# Mutating a minibinder against a MIP18 family-like protein

The target is a MIP18 family-like domain-containing protein from Sphingobacteriaceae: MASFDITDPNSFLKEQMMETLRLVMDPELHINIIDLGLVYGIEIEAPKKRVKVEMTLSSSYCPMGESIVSAVKNCIEGHYEGYEATVDLVWEPVWSYDSITDEGKRLLGL

The starting binder has 65 residues in three helices: SPVMRRMLPRIMKKMGVEEMTIPQLERLIAFVRATIEIIGSPEIKSMYERLVRILLGLKAEKEAQ

Folding the sequences together gives this model.
Amino acid sequence: MASFDITDPNSFLKEQMMETLRLVMDPELHINIIDLGLVYGIEIEAPKKRVKVEMTLSSSYCPMGESIVSAVKNCIEGHYEGYEATVDLVWEPVWSYDSITDEGKRLLGL
Amino acid sequence: SPVMRRMLPRIMKKMGVEEMTIPQLERLIAFVRATIEIIGSPEIKSMYERLVRILLGLKAEKEAQ
Repeated sequence: MASFDITDPNSFLKEQMMETLRLVMDPELHINIIDLGLVYGIEIEAPKKRVKVEMTLSSSYCPMGESIVSAVKNCIEGHYEGYEATVDLVWEPVWSYDSITDEGKRLLGL
Repeated sequence: SPVMRRMLPRIMKKMGVEEMTIPQLERLIAFVRATIEIIGSPEIKSMYERLVRILLGLKAEKEAQ
């Protein structure tokens, strides 16, 4: 079972950034992108104040994809002073409804 | 705001702060203080200042045992 790594100085900041991204909503499904399981990971380059958000979209044809990507970048940069965020949009692993968190399923009525 | 109200308890549970040793609490406090320096939102900043106080309290309890 994976747990918080207290020996990694970025571990707290990474968890905080994941929680902050709950403020970013998918405009079609009306729930946050974390509970949709769209965010696969966050990589922090703390000395450079850079962060890479690895994420996907529910479909490669999603017309709101550029808007979601921009919202992620703006969310991180707006809440974390001096950080530059980039979004690495990936298509593997393929997103499916199995990626949705238990909270996401509850919010969607599944 | 419901998202904001749930952030601190969720983070604390995920990190397992109640089971941390004194050295682990000291490291976490240092990380939280460093993060406070980069927080732009007053509400989030205030929440993490509260977290520092909670962690200091937990550390003090363990030191007294």

The site includes the target's N-terminal loop (F4 to N10), the following helix (S11 to L23) and a patch from E77 to Y83. All structures and outcomes here are computed, with binding judged from predicted complexes rather than measured.

Each step mutates the baseline, the best design so far. Residues belong to the binder unless marked as the target's.

## Contacts across the three helices

Step 1. L51, in helix 3, rests against target F12. Is complex formation favoured or disfavoured by L51→E?

Result: Disfavoured, in the prediction. No reliable binding arrangement emerges, probably because a carboxylate is costly to bury against an aromatic ring.

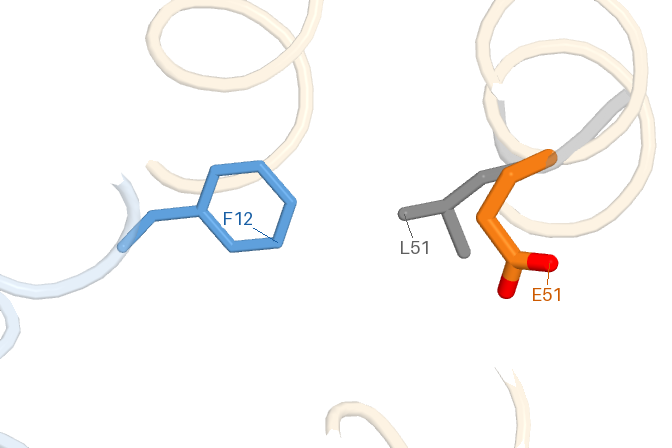
L51→E beside target F12, with the old side chain gray, the new one orange and target residues blue. Only one of the repeated predictions is pictured each time, with dashes for its possible hydrogen bonds; the discussion ignores those that don't recur across predictions.

Step 2. E37, in helix 2, only grazes target E81. Would the binder bind better or worse after E37→W?

Result: Worse, as modelled. The binder's placement becomes uncertain, which so marginal a contact does not explain.

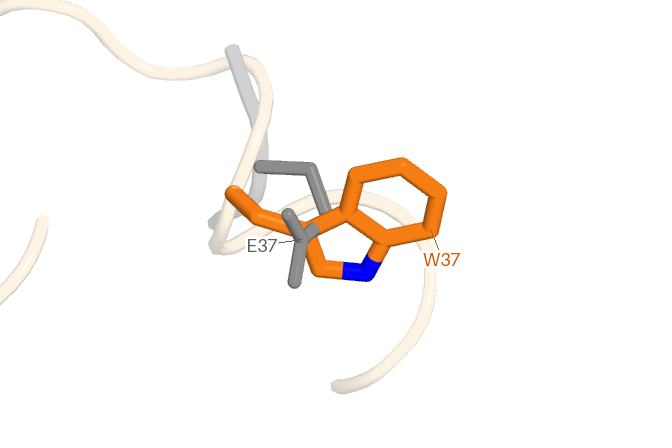
E37→W, with no target residue close enough to draw.

Step 3. I38, in helix 2, nestles among target L13, Y80 and Y83, with a backbone hydrogen bond to target E81. How does I38→W compare with the baseline?

Result: It probably underperforms. No convincing complex is predicted, suggesting that tryptophan is too bulky here.

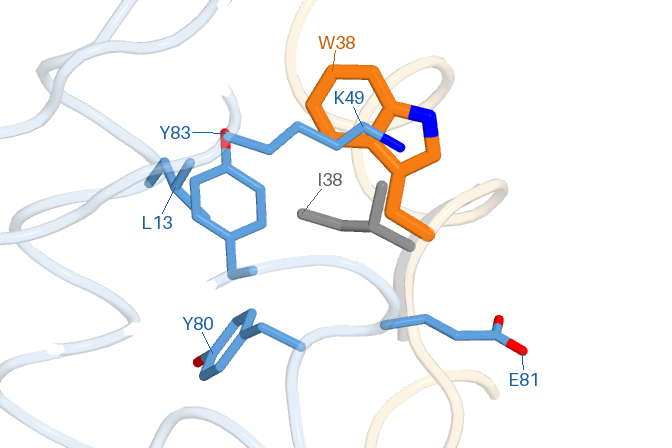
I38→W laid onto the earlier design's pose, among target L13, K49, Y80, E81 and Y83.

Step 4. R10, in helix 1, forms a salt bridge with target E19 and lies against the like-charged target R22. How does R10→Q rate for binding?

Result: Harmful, most likely. The modelled complex is unreliable, perhaps because glutamine lacks arginine's reach and charge.

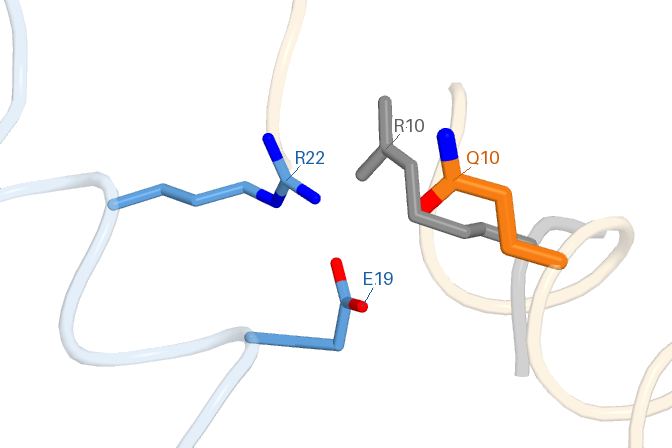
R10→Q beside target E19 and R22.

## The loop after helix 2 and the face of helix 1

Step 5. G40, in the loop, shares a backbone hydrogen bond with target H79. Should the G40→K variant bind worse than the baseline?

Result: No, it is predicted to bind far better and becomes the baseline. K40 keeps that bond, adds one to the backbone of target E77 and lies along target H79, Y80 and E81. These side-chain contacts, impossible for glycine, seem to outweigh losing I44's contact with target H79 and Y48's hydrogen bond to target Q16.

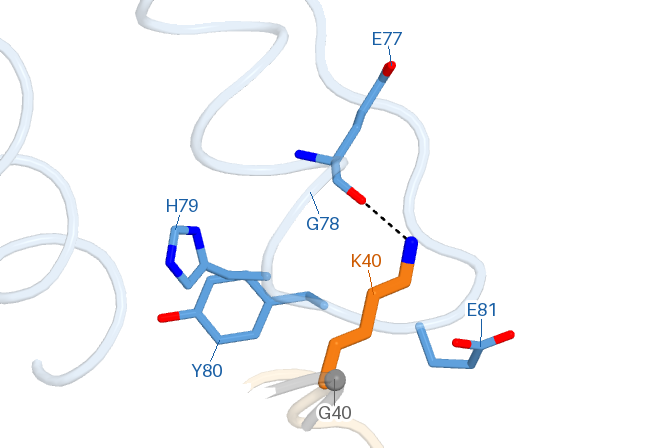
G40→K with target E77 through E81.

Step 6. I11, in helix 1, touches target F12, E15, Q16 and E19. Does I11→L favour or disfavour complex formation?

Result: Formation is predicted to be favoured, and L11 is carried forward. It touches only target E15 and E19, but F31 gains target F12, I44 regains target H79, and T35 hydrogen-bonds to target Q16. Leucine's shape may let the helices settle better.

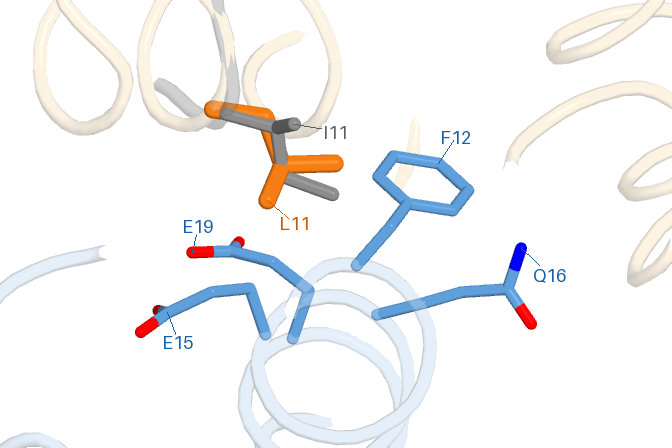
I11→L among target F12, E15, Q16 and E19.

Step 7. I39, in the loop, contacts target Q16 and Y80. Would binding be better or worse after I39→V?

Result: Worse, according to the prediction. V39 keeps only target Y80, and the new F31 and T35 contacts disappear, although R27 hydrogen-bonds to the backbone of target T7. Valine seems too short to span both partners.

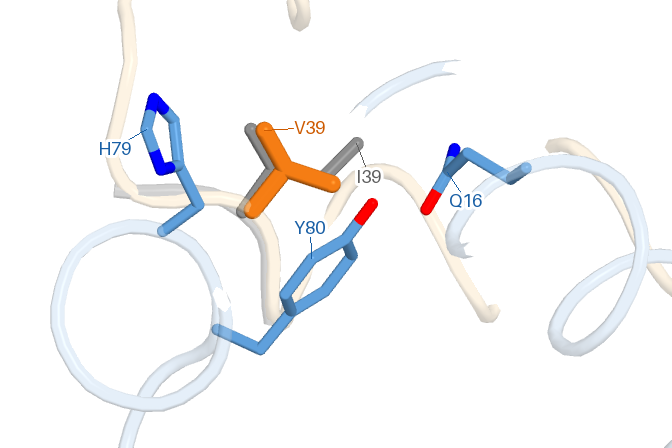
I39→V near target Q16, H79 and Y80.

Step 8. R6, in helix 1, forms a salt bridge with target E103 close to target R106. How does R6→K measure up to the baseline?

Result: It probably matches it. K6 has no lasting target contact, so lost attraction and relieved repulsion may cancel. R6 stays.

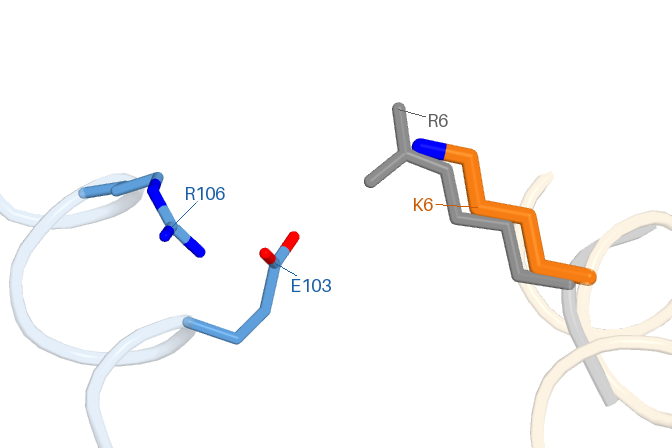
R6→K with target E103 and R106.

Step 9. L11 lies against target E15 and E19. How should L11→V be rated?

Result: Very harmful to predicted binding. V11 touches target Q16 and E19. F31 loses target F12, and Y48 replaces T35 in bonding to target Q16. Valine, branched near the backbone like isoleucine but shorter, may seat the helix poorly.

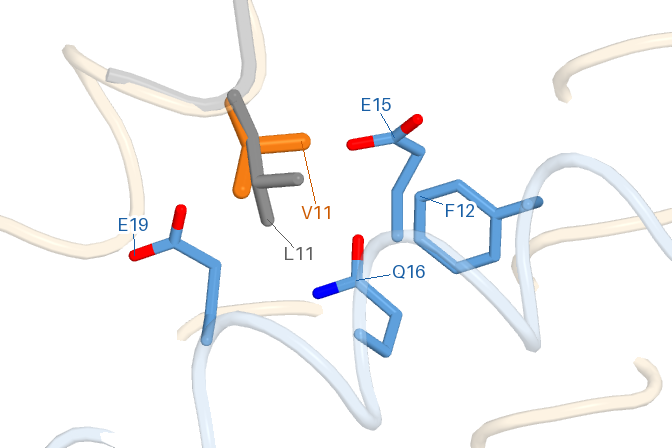
L11→V among target F12, E15, Q16 and E19.

## Along the target's N-terminal loop and helix

Step 10. Q24, in helix 2, leans on target I6. Should Q24→I bind worse than the baseline?

Result: Yes, far worse in the prediction, with no dependable placement on the target. The single contact does not explain this, since isoleucine looks a natural partner for target I6.

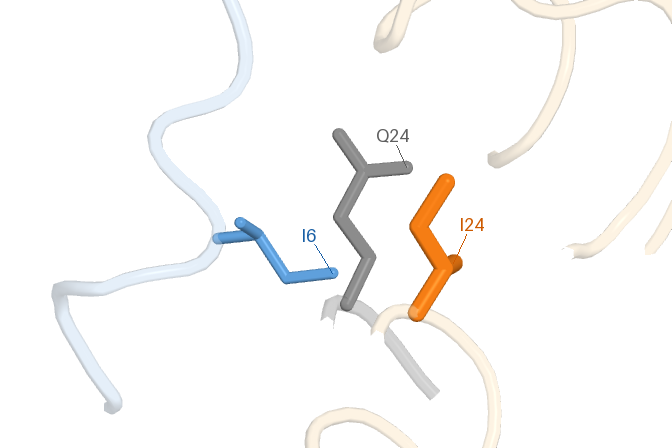
Q24→I beside target I6.

Step 11. Y48, in helix 3, touches target F12 and Q16. Is complex formation favoured or disfavoured by Y48→F?

Result: Neither, as modelled, so the baseline stands. F48 keeps both contacts, suggesting that the hydroxyl is dispensable. Elsewhere, M4 gains target L23, while the contacts gained in step 6 vanish.

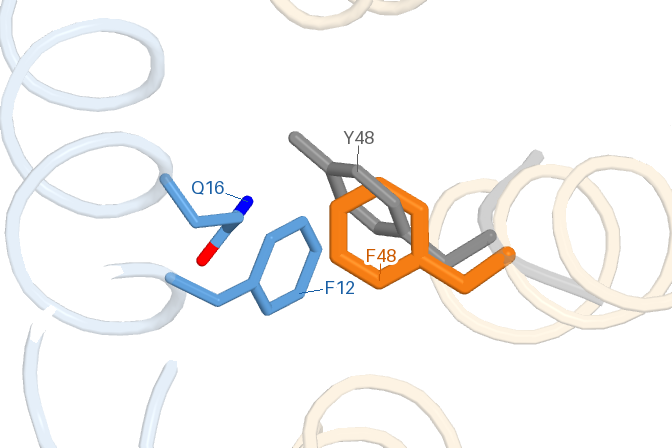
Y48→F beside target F12 and Q16.

Step 12. V3, in helix 1, meets target R22 and L23. Would the binder bind better or worse after V3→M?

Result: Neither; predicted binding is similar, and V3 stays. M3 touches only target L23. The step 6 gains are lost, but K40 reaches target G78 and Y48 bonds to target Q16, perhaps in compensation.

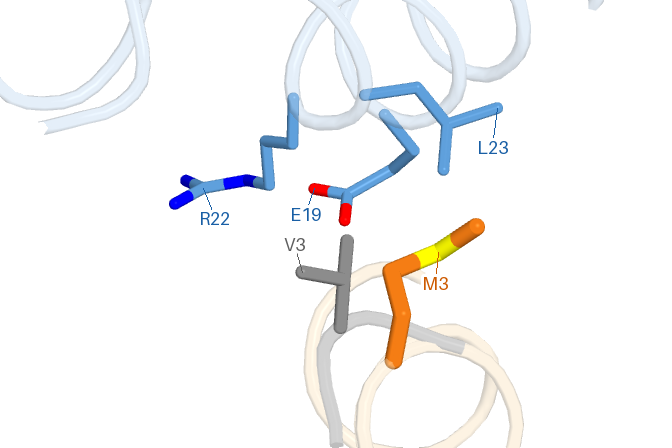
V3→M near target E19, R22 and L23.

## The face of helix 2

Step 13. T35 sits against target F12 and L13 and hydrogen-bonds to target Q16. How does T35→D compare with the baseline?

Result: It probably underperforms. D35 keeps both hydrophobic neighbours but loses the bond, and F31 loses target F12. A charge likely suits this nonpolar spot poorly.

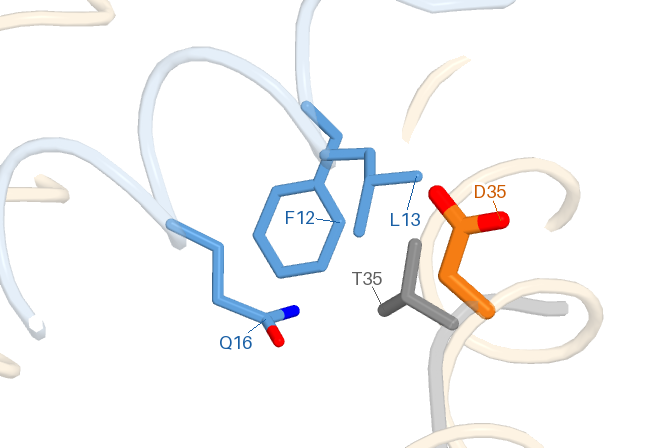
T35→D with target F12, L13 and Q16.

Step 14. L28 bridges target I6 and F12. How does L28→V rate for binding?

Result: Harmful, in the prediction. V28 reaches only target I6, apparently too short to bridge. M20 shifts from target F4 to target I6, and T35 loses its hydrogen bond, though M7 gains target L23.

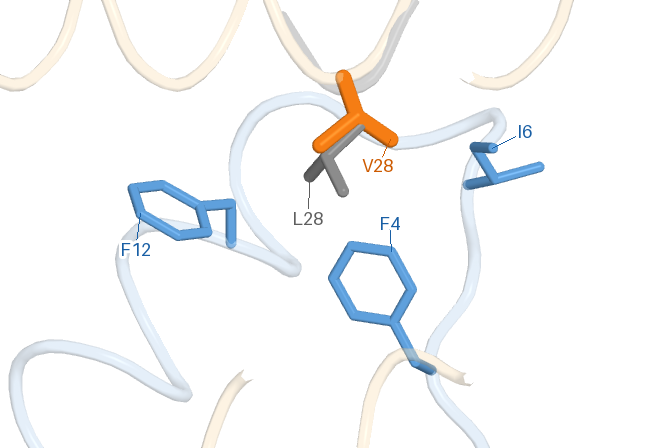
L28→V near target F4, I6 and F12.

Step 15. I38 now touches target Y80 and Y83, with its backbone bonded to target E81. Should I38→Y bind worse than the baseline?

Result: Yes, it is expected to bind far worse. Y38 keeps the backbone bond but trades both tyrosines for target K49. As with tryptophan, a large ring seems not to fit.

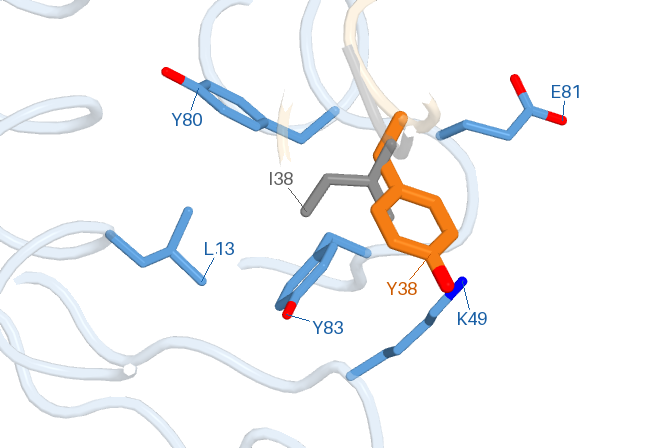
I38→Y among target L13, K49, Y80, E81 and Y83.

## Around target F12

Step 16. Y48 rests on target F12 and Q16 without a hydrogen bond. Does Y48→N favour or disfavour complex formation?

Result: Formation is predicted to be favoured, and N48 joins the baseline. It keeps target F12 and hydrogen-bonds to target Q16. The smaller amide may allow a closer approach, as M7 and L11 also reach target Q16 and M7 meets target T20. R10's salt bridge, T35's hydrogen bond and F31's contact with target F12 are lost.

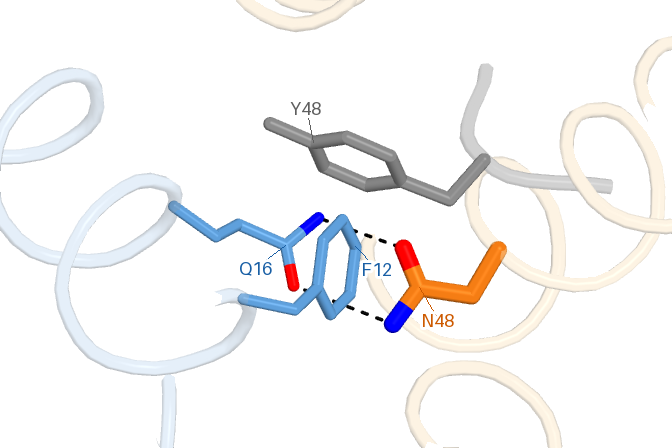
Y48→N beside target F12 and Q16.

Step 17. M15, in helix 1, contacts target F4 and F12. Would binding be better or worse after M15→D?

Result: Far worse, as computed. D15 keeps only target F4, and helix 1's contacts rearrange, with R10 leaving target E19 and R22. A short, charged side chain probably cannot replace methionine against two aromatic rings.

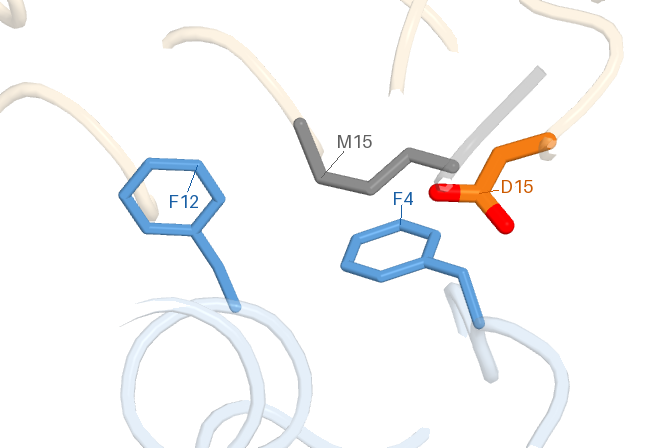
M15→D beside target F4 and F12.

Step 18. F31, in helix 2, lies on target I6, D8 and P9. How does F31→Q compare with the baseline?

Result: It probably outperforms it and is kept. Q31 hydrogen-bonds to the backbone of target D8, S11 and F12 and to the side chain of target S11, while touching target P9 and F12. R10's salt bridge returns, and I38 regains target L13. The amide likely satisfies polar groups that a phenyl ring cannot.

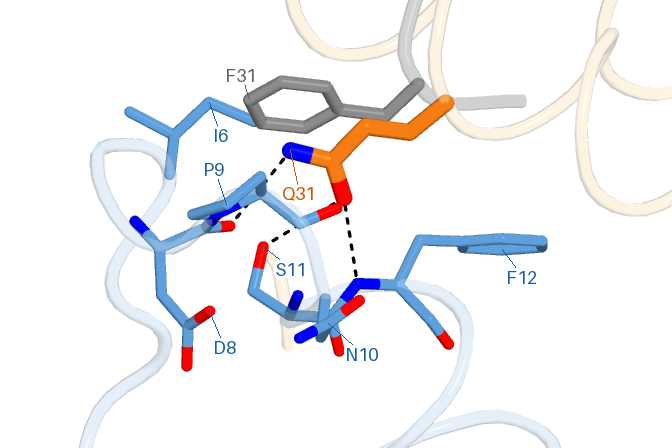
F31→Q with target I6 and D8 through F12.

## What the target wants

The best design, predicted to bind far better than the start, carries G40→K, I11→L, Y48→N and F31→Q: SPVMRRMLPRLMKKMGVEEMTIPQLERLIAQVRATIEIIKSPEIKSMNERLVRILLGLKAEKEAQ

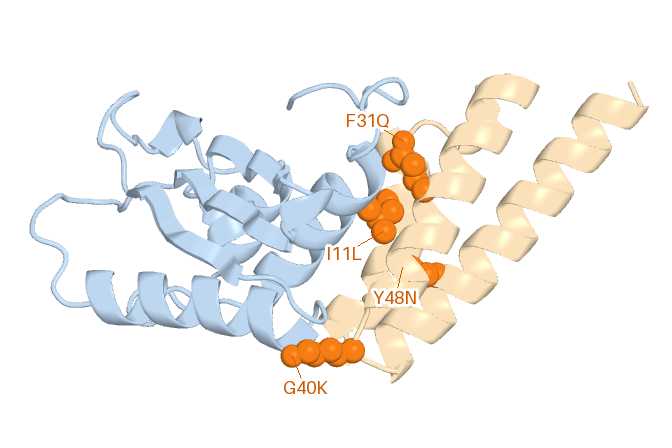
The final complex, with the target pale blue, the binder pale orange and the mutated side chains as orange spheres.

The predictions favour an uncharged, largely hydrophobic surround for target F12, built from L11, M15, L28, V32, T35 and L51. They favour amides at positions 31 and 48, within hydrogen-bonding reach of target D8, S11 and Q16. The patch around target Y80 suits isoleucines at 38 and 39 and a long lysine at 40. R10, Q24 and E37 are best retained, while positions 3 and 6 tolerate the conservative mutations tried.

The predictions argue against acids at 15, 35 or 51, large aromatic rings at 38, and shortening to valine at 11, 28 or 39.